Shaping a minibinder against GreA

A proline on a loop of transcription elongation factor GreA sits within the site studied here, near a helical surface of mixed hydrophobic and acidic residues. All structures and outcomes below are computed, and none has been checked by experiment.

Target: MVKQVVLTKEGLEKLENELEELKSVKRKEVAEKIKVALSFGDLSENSEYDEAKNEQAIIEARIADIEVLLKNVRVLDESELSSENVHIGSKVELRVVNPETGSSRVVNYRMVGSNEADPVNGCISDESAVGKAILDHGIGDKVTVEVPAGVMEYEILAISK

Starting binder, 81 residues: GKTVKEKVRELYKLLERFKEEGLISAFAYNYFAYELLKAKVKTKEELERFVAFILYAIYTFFPYNKEDYEKIKKKLKELLQ

A model of the two together, with the target as the first chain:
């Protein structure tokens, strides 16, 4: 059974761009590395060959994942987006407070489905500890979240599309 | 002890094991494996930063289960020793 994957428009575009780079650039680069490694002859002791084969497997697995996702995607339409409460697709500004020290910082996340999670780009899953806690909440709401570092307080400062 | 290169090789295997045991999803595994490939880790400090990145990413951005996280953390800390 293949599940439908819910993505934002930005998430879809990001996956399409990654797929293109993997297929047009990375796949070819690793094929060349394997070709060069094979020119040395003795494969039983060839660490460059083993490394290149590992890279190939990683690249092909990522390509396969993205291709499956793209075949089963549903893109959120604009009618599903709201600034009133946090949902998948929301951009959220949060104040994170450590109540033991009083320290605080502001972070900006985009709420996404688990198959769009992207730490580098600030895309937080609705199934993450923080994501679950803020889902359906509105501006001004405060939630507490148990993270490995302790209990943190998150205040929703802004919700946008 | 093991070289950084050997530890990176072990990290790839450890991530795959986490996926096989259901501690992280196949999506998360592929994400981390490709990020590790791009990072081209060569120093102990870079390895430590990448492990910290994995732990932070798991509890902040991906689906989170405290018991699974603690198992992952233990194995990753053992790798760094």
């Amino acid at each position: 059974m293949v599940k439908q994957v819910v993505l934002t428009k930005e998430g879809l575009e990001k996956l399409e761009n990654e797929l293109e780079e993997l297929k047009s650039v990375k796949r070819k680069e690793v094929a060349e590395k394997i070709k060069v490694a094979l020119s040395f002859g003795d494969l039983s002791e060839n660490s460059e060959y083993d490394e290149a084969k590992n890279e190939q497997a990683i690249i092909e697995a990522r390509i396969a994942d993205i291709e499956v996702l793209l075949k089963n995607v549903r893109v959120l339409d604009e009618s599903e987006l709201s600034s009133e409460n946090v949902h998948i697709g929301s951009k959220v500004e949060l104040r994170v407070v450590n109540p033991e020290t009083g320290s605080s910082r502001v972070v900006n996340y985009r709420m996404v489905g688990s198959n769009e999670a992207d730490p580098v780009n600030g895309c937080i899953s609705d199934e993450s500890a923080v994501g679950k806690a803020i889902l359906d909440h509105g501006i001004g709401d405060k939630v507490t979240v148990e993270v490995p570092a302790g209990v943190m307080e998150y205040e929703i400062l802004a919700i946008s599309k | 002890g093991k070289t950084v290169k050997e530890k990176v090789r072990e990290l790839y295997k450890l991530l795959e094991r986490f996926k096989e045991e259901g501690l992280i999803s196949a999506f998360a595994y592929n994400y981390f494996a490709y990020e590790l490939l791009k990072a081209k880790v060569k120093t102990k400090e870079e390895l430590e930063r990448f492990v910290a990145f994995i732990l932070y990413a798991i509890y902040t951005f991906f689906p989170y289960n405290k018991e699974d996280y603690e198992k992952i953390k233990k194995k990753l800390k053992e790798l760094l020793q």

Each step edits the best design so far, called the parent. Edited residues belong to the binder, and the partners they contact belong to the target.

Problem 1. Binder Arg9 grazes target Glu51, and Tyr64 rests on Ala129. What does R9K+Y64S do?

Solution. Predicted affinity falls, and the parent stays. Lys9 gains a salt bridge to Glu51, while Ser64 only brushes Glu127. The lost ring may outweigh the new charge pair.

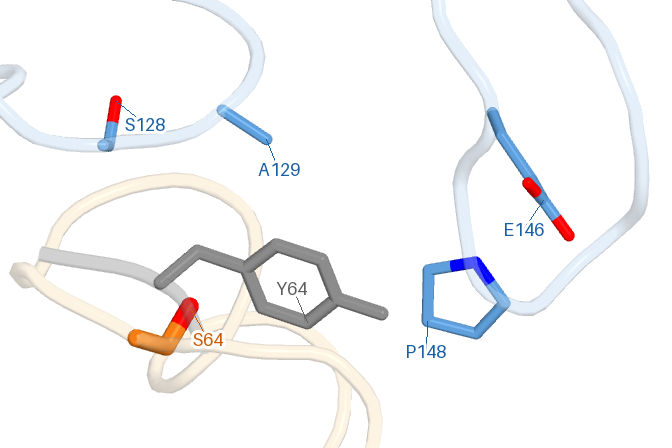
Y64S near target Ala129 and Pro148, with the old side chain gray, the new one orange and target residues blue. Throughout, dashed lines are the polar contacts of just the one model drawn; some don't hold up in repeat predictions, and the text doesn't count them.

Problem 2. In helix 2, Tyr31 lies against Asp118 and Pro119, hydrogen-bonding to Asp118 and the Val120 backbone, and Tyr34 covers Leu22 and Ile58. Phe53 meets Pro119 and Val120. How does Y31F+Y34W+F53Y fare?

Solution. Computed binding is about level, so the parent remains. Phe31 and Tyr53 contact only Pro119, while Trp34 spans Leu22, Lys26 and Ile59. Retaining three rings may preserve enough packing.

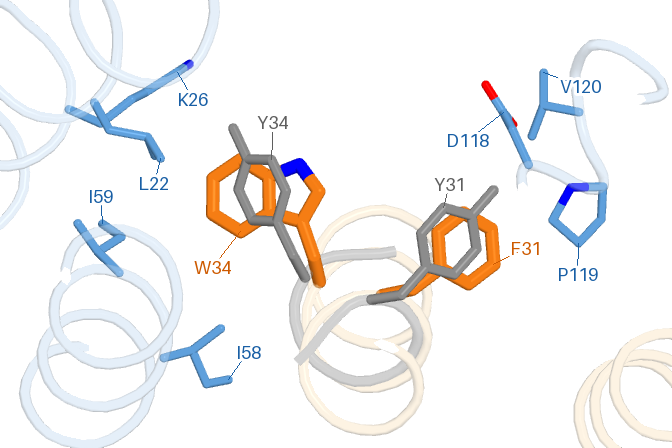
Y34W and Y31F with target Leu22, Ile59 and Pro119.

Problem 3. Phe27 leans on Asn115 and Glu116, Ala28 has no lasting partner, and Glu35 skims Val120. What follows from F27T+A28E+E35Q?

Solution. The modelled interface improves, making this the parent. Thr27 lightly touches Asp65 and Asn115, Glu28 finds no partner, and Gln35 still skims Val120. A small polar residue may suit these polar neighbours, though no edit is isolated.

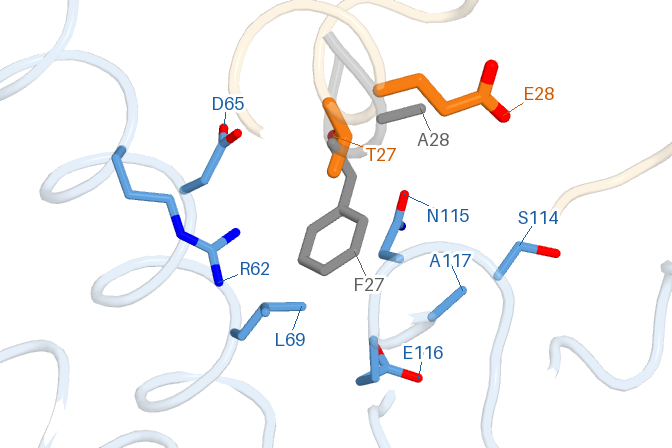
F27T and A28E near target Asp65, Asn115 and Glu116.

Problem 4. Neither Ala26 in helix 2 nor Leu76 in helix 4 holds a target contact. Does A26K+L76F matter?

Solution. This is a better predicted binder and becomes the parent. Lys26 just reaches Asp65, and Phe76 touches no target residue steadily. Charge attraction or firmer internal packing could contribute.

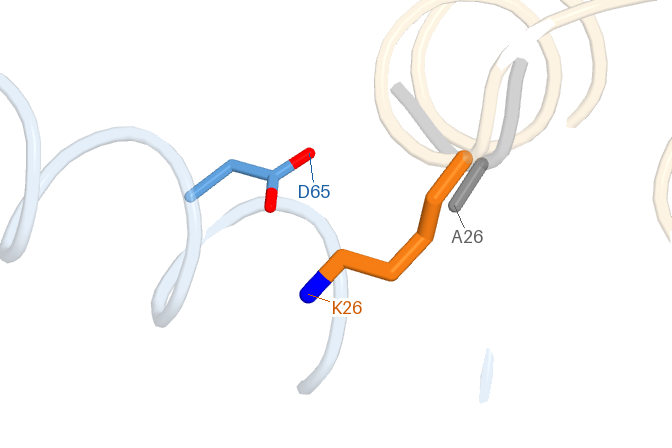
A26K beside target Asp65.

Problem 5. Tyr31 holds the Pro119 loop, Tyr34 covers Leu22, Ile58 and Arg62, and Pro63 meets Ser114 and Glu127. What about Y31A+Y34N+P63N?

Solution. Computed binding drops steeply, and the edits are discarded. Asn63 hydrogen-bonds to Glu127, but Ala31 and Asn34 barely reach the target. Removing two rings probably leaves hydrophobic surface uncovered.

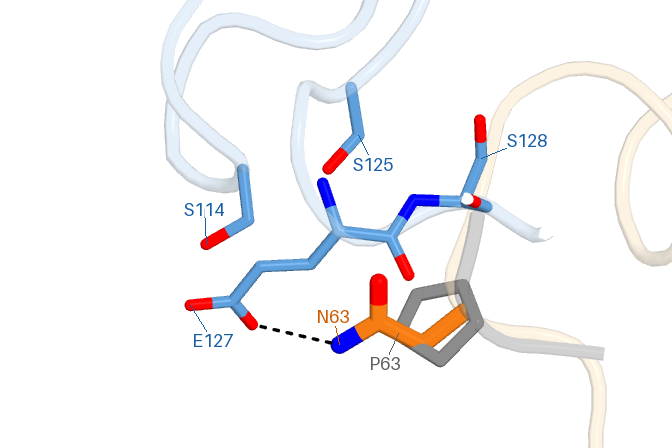
P63N with target Ser114 and Glu127.

Problem 6. Lys5 grazes Glu51, Gln35 grazes Val120, and Ala57 in helix 3 sits against Pro119. What does K5E+Q35V+A57V bring?

Solution. The design is much less likely to bind, by the model, and is dropped. Glu5 faces the like-charged Glu51, and Val35 loses contact. Val57 still meets Pro119, but binder Tyr31 lets go of Asp118. Repulsion and crowding are both plausible.

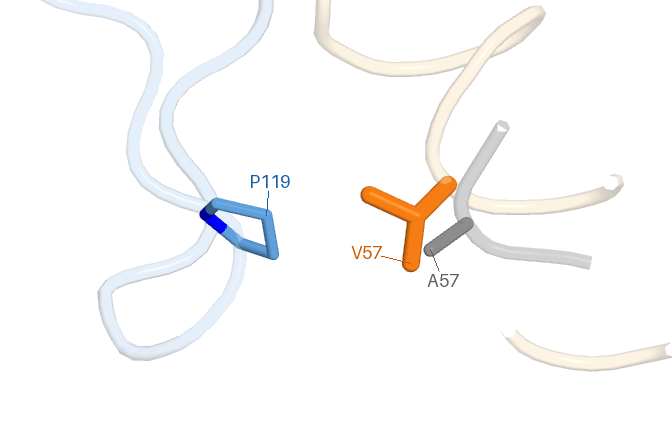
A57V against target Pro119.

Problem 7. Arg49 and Val51, in helix 3, have no steady target partners. What happens with R49K+V51I?

Solution. Predicted affinity is essentially unchanged, and the parent stands. Neither replacement engages the target, as might be expected of conservative edits outside the interface.

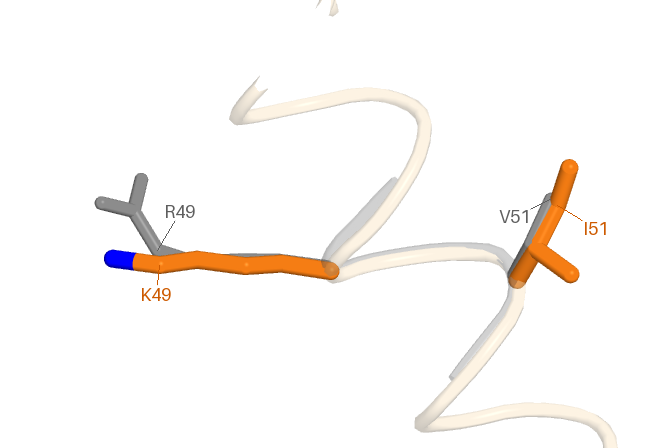
R49K and V51I, with no target residue near enough to draw.

Problem 8. Lys26 brushes Asp65, while the loop residues Phe62 and Tyr64 lie on Ala117 and Pro119, and on Pro148, respectively. How does K26R+F62Q+Y64S compare?

Solution. It is a poorer predicted binder and is set aside. Arg26 forms a salt bridge with Asp65, but Gln62 loses contact, Ser64 barely makes any, and binder Phe61 loses its backbone bond to Ser125. The rings may help seat this loop.

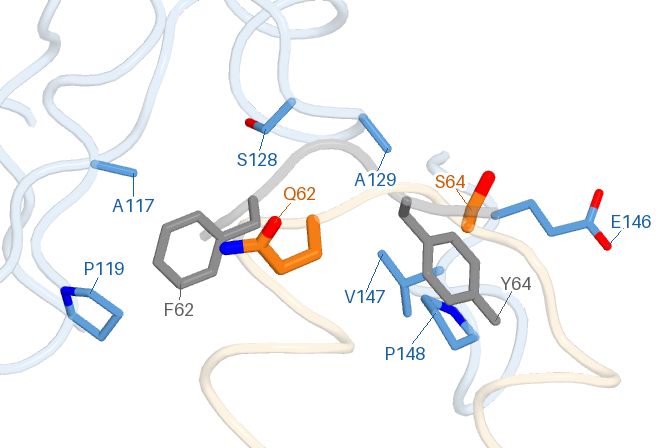
Y64S and F62Q near target Ala117, Pro119 and Pro148.

Problem 9. Tyr31 bonds to Asp118, Ala33 sits against Ile58, and Pro63 rests on Ser114 and Glu127. What comes of Y31E+A33K+P63G?

Solution. The modelled interface deteriorates badly, so the parent stays. The model cannot place this binder reliably, leaving its contacts unknown. An acid near Asp118, a charge against Ile58 and a looser loop could each hurt.

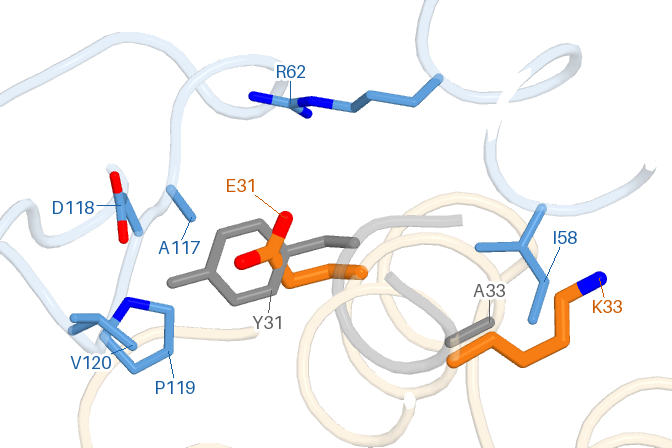
Y31E and A33K with target Ile58, Asp118 and Pro119.

Problem 10. Tyr31 again starts on the Pro119 loop, and Ala33 on Ile58. What does Y31Q+A33V do?

Solution. Predicted affinity falls sharply, and neither edit is kept. Gln31 bonds to the Ala117 backbone instead, and Val33 still meets Ile58. One hydrogen bond seems a poor substitute for a ring on proline, though valine may also shift the helix.

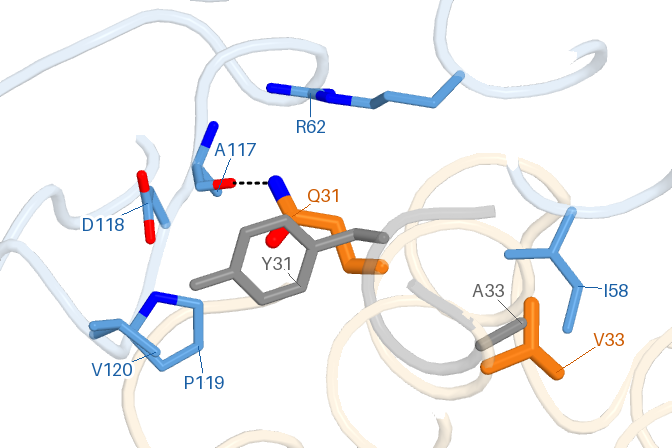
Y31Q and A33V with target Ile58, Ala117 and Pro119.

Problem 11. Ser25 and Thr43 in loops, and Lys75 in helix 4, all lack steady target contacts. What is the effect of S25K+T43S+K75E?

Solution. Computed binding goes up, and this becomes the parent. Lys25 hydrogen-bonds to Asn115, and binder Thr27 moves from Asn115 onto Asp65. Ser43 and Glu75 remain unengaged, so lysine's reach is a plausible but unproven explanation.

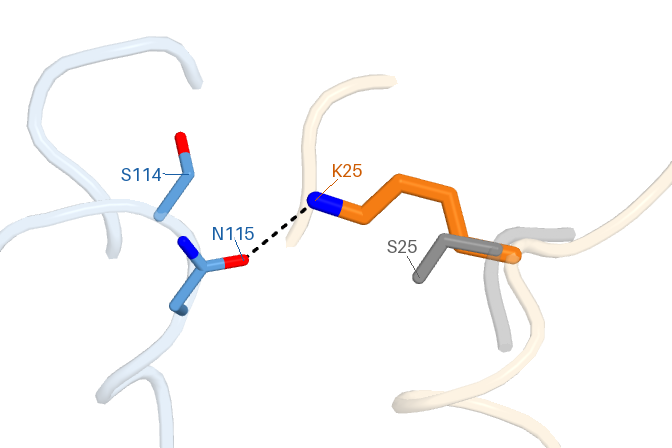
S25K near target Ser114 and Asn115.

Problem 12. Tyr34 covers Leu22, Ile58 and Arg62, Phe53 meets Pro119 and Val120, and Tyr59 lies on Val147 and Pro148. How does Y34S+F53M+Y59G fare?

Solution. It is a far poorer predicted binder and goes no further. Ser34 keeps only Arg62, Met53 loses contact, and Gly59 scarcely reaches its partners. Thinner packing on three hydrophobic patches is the likely cost.

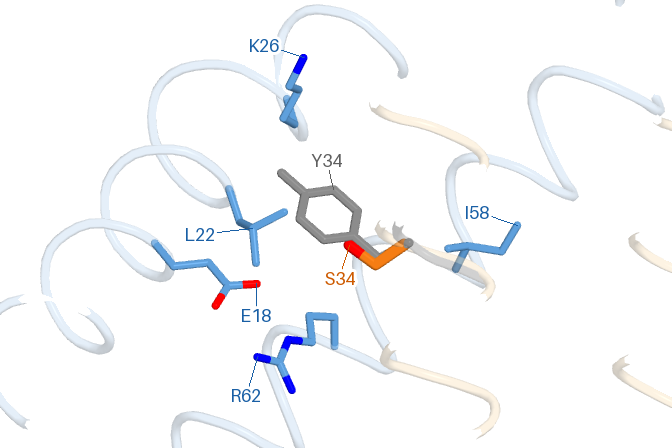
Y34S with target Leu22, Ile58 and Arg62.

Problem 13. Asn30 touches Ala61 and hydrogen-bonds to Asp65, Gln35 now rests on Val120, and Tyr56 bonds to Tyr109. What about N30K+Q35R+Y56L?

Solution. Computed binding goes down heavily, and the parent is retained. Lys30 makes a salt bridge with Asp65 but leaves Ala61, Arg35 only grazes Val120, and Leu56 loses Tyr109. Binder Lys66 also loses its salt bridge to Glu146. The new charge pair apparently cannot cover these losses.

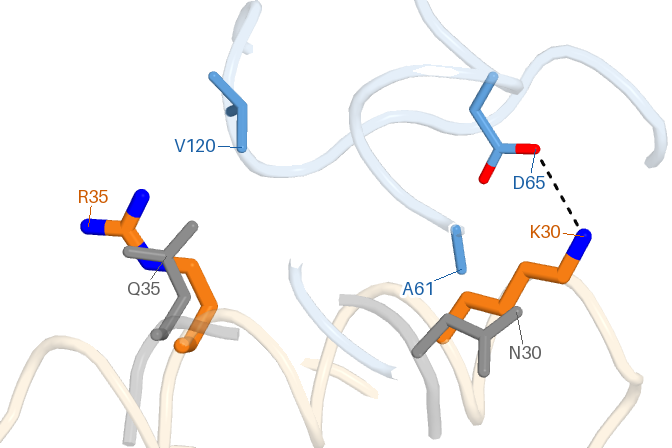
N30K and Q35R with target Ala61, Asp65 and Val120.

Problem 14. Phe53 contacts Pro119 and Val120, and Tyr64 contacts Pro148. What does F53Y+Y64F change?

Solution. The design is far less likely to bind, by the model, and is discarded. Tyr53 loses Val120, while Phe64 keeps Pro148 and adds Ala129. The contacts hardly explain so large a fall, especially as step 2 tolerated F53Y alongside other edits.

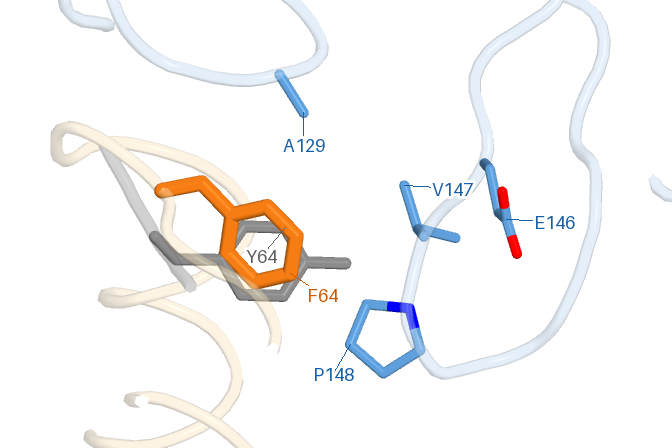
Y64F near target Ala129 and Pro148.

Problem 15. Tyr12 in helix 1 leans on Ile58, Asn30 bonds to Asp65, and Gln35 meets Val120. What follows from Y12L+N30V+Q35I?

Solution. The modelled interface deteriorates, leaving the parent in place. Ile35 keeps Val120, but Val30 lies on Ala61 and Arg62 without the hydrogen bond. Leu12 barely reaches Ile58, which binder Tyr34 also loses. Both the missing bond and the thinner cover may matter.

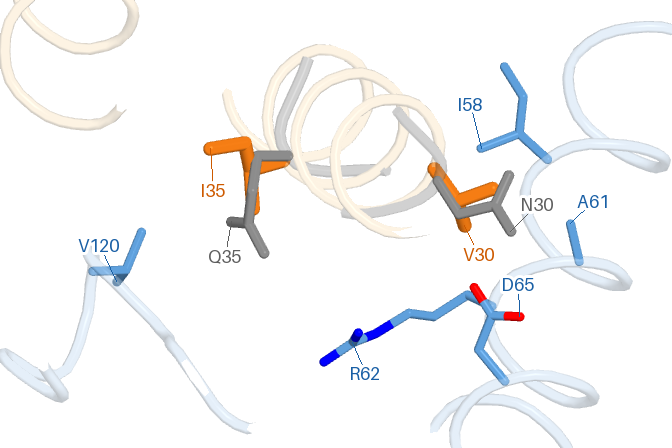
N30V and Q35I with target Ala61, Asp65 and Val120.

Problem 16. Arg9 currently has no steady partner, Tyr31 holds the Pro119 loop, and Ala33 meets Ile58. How does R9E+Y31R+A33S compare?

Solution. Predicted affinity falls, and the edits are dropped. Ser33 keeps Ile58. Arg31 pairs with Asp118 and bonds to the Ala117 backbone, but leaves Pro119 and approaches target Arg62, while Glu9 nears Glu51. Repulsion and lost packing probably offset the salt bridge.

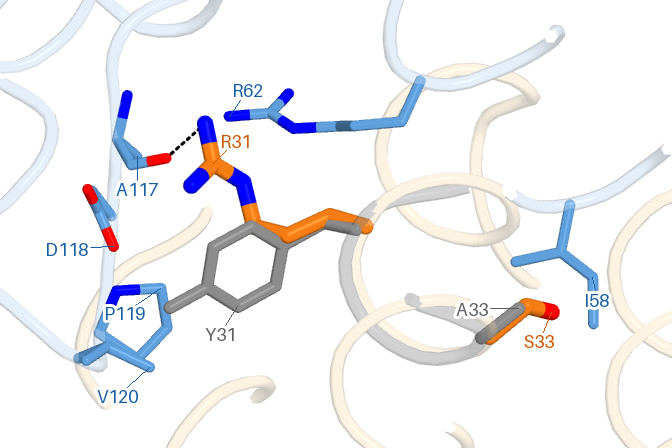
Y31R and A33S with target Ile58, Arg62 and Asp118.

Problem 17. Tyr31 bonds to Asp118 and Val120, Pro63 rests on Glu127, and Tyr69 on Pro148. What does Y31F+P63R+Y69F bring?

Solution. Computed binding plunges, so the parent stays. Phe31 lies on Pro119 and Val120 without hydrogen bonds, Arg63 only brushes Glu127, and Phe69 keeps Pro148. Since step 2 tolerated Y31F, losing proline's hold on the loop's shape is a reasonable suspect.

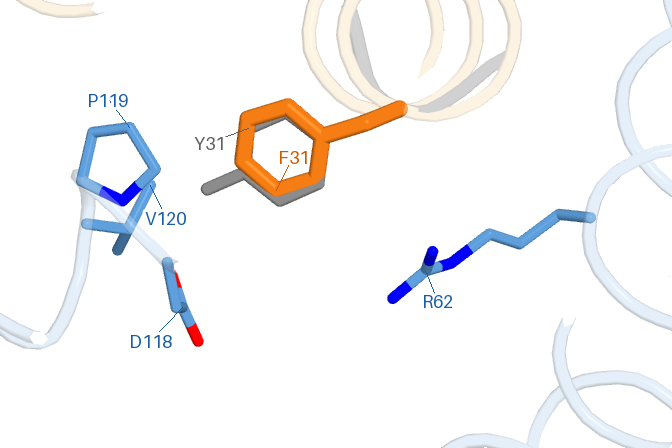
Y31F with target Asp118, Pro119 and Val120.

Problem 18. Leu37 meets Glu55 and Ile59. Phe61 nestles among Tyr109, Pro119, Gly122, Cys123 and Ile124, its backbone bonded to Ser125. What happens with L37Y+F61W?

Solution. The modelled interface deteriorates greatly, and the edits are not kept. Both larger residues retain their partners, but binder Tyr31 loses its hydrogen bonds. The extra bulk may push the binder out of register.

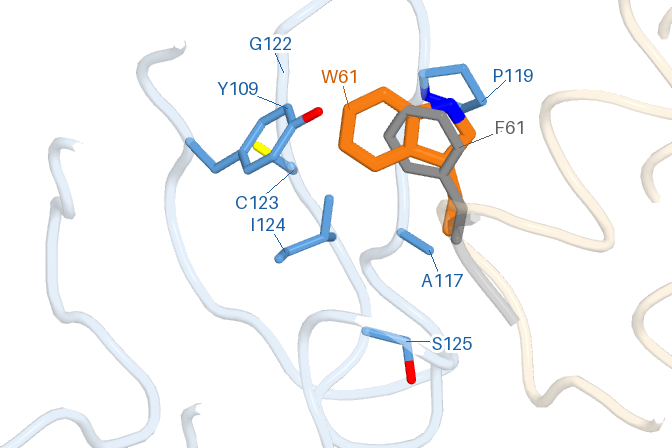
F61W among target Tyr109, Pro119, Cys123 and Ile124.

The best design comes from step 11 and carries the edits of steps 3, 4 and 11. It is a far better predicted binder than the start, with a confidently modelled interface.

Final binder: GKTVKEKVRELYKLLERFKEEGLIKKTEYNYFAYQLLKAKVKSKEELERFVAFILYAIYTFFPYNKEDYEKIKKEFKELLQ

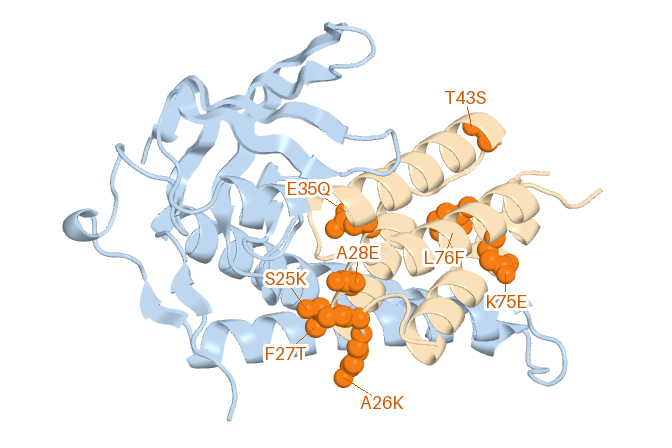
The final complex, with the target pale blue, the binder pale orange and side chains that differ from the start as orange spheres.

The predictions favor surrounding target Pro119 with binder rings at 31, 53, 61 and 62, and a small alanine at 57. Tyrosine at 31 adds hydrogen bonds, and phenylalanine appears large enough at 61. On the target's helical surface, they favor aromatics at 12 and 34, alanine at 33, leucine at 37 and Asn30 bonded to Asp65. Binder tyrosines at 59, 64 and 69 cover target Pro148, Tyr56 bonds to target Tyr109, and Pro63 is worth keeping.

The gains came with polar edits at the rim, including the binder's Lys25, Lys26 and Thr27 near target Asn115 and Asp65, although always in combination with others. The predictions argue against trading rings for small or charged residues, enlarging snug side chains, placing acids near target Glu51, or giving up packing to win a salt bridge.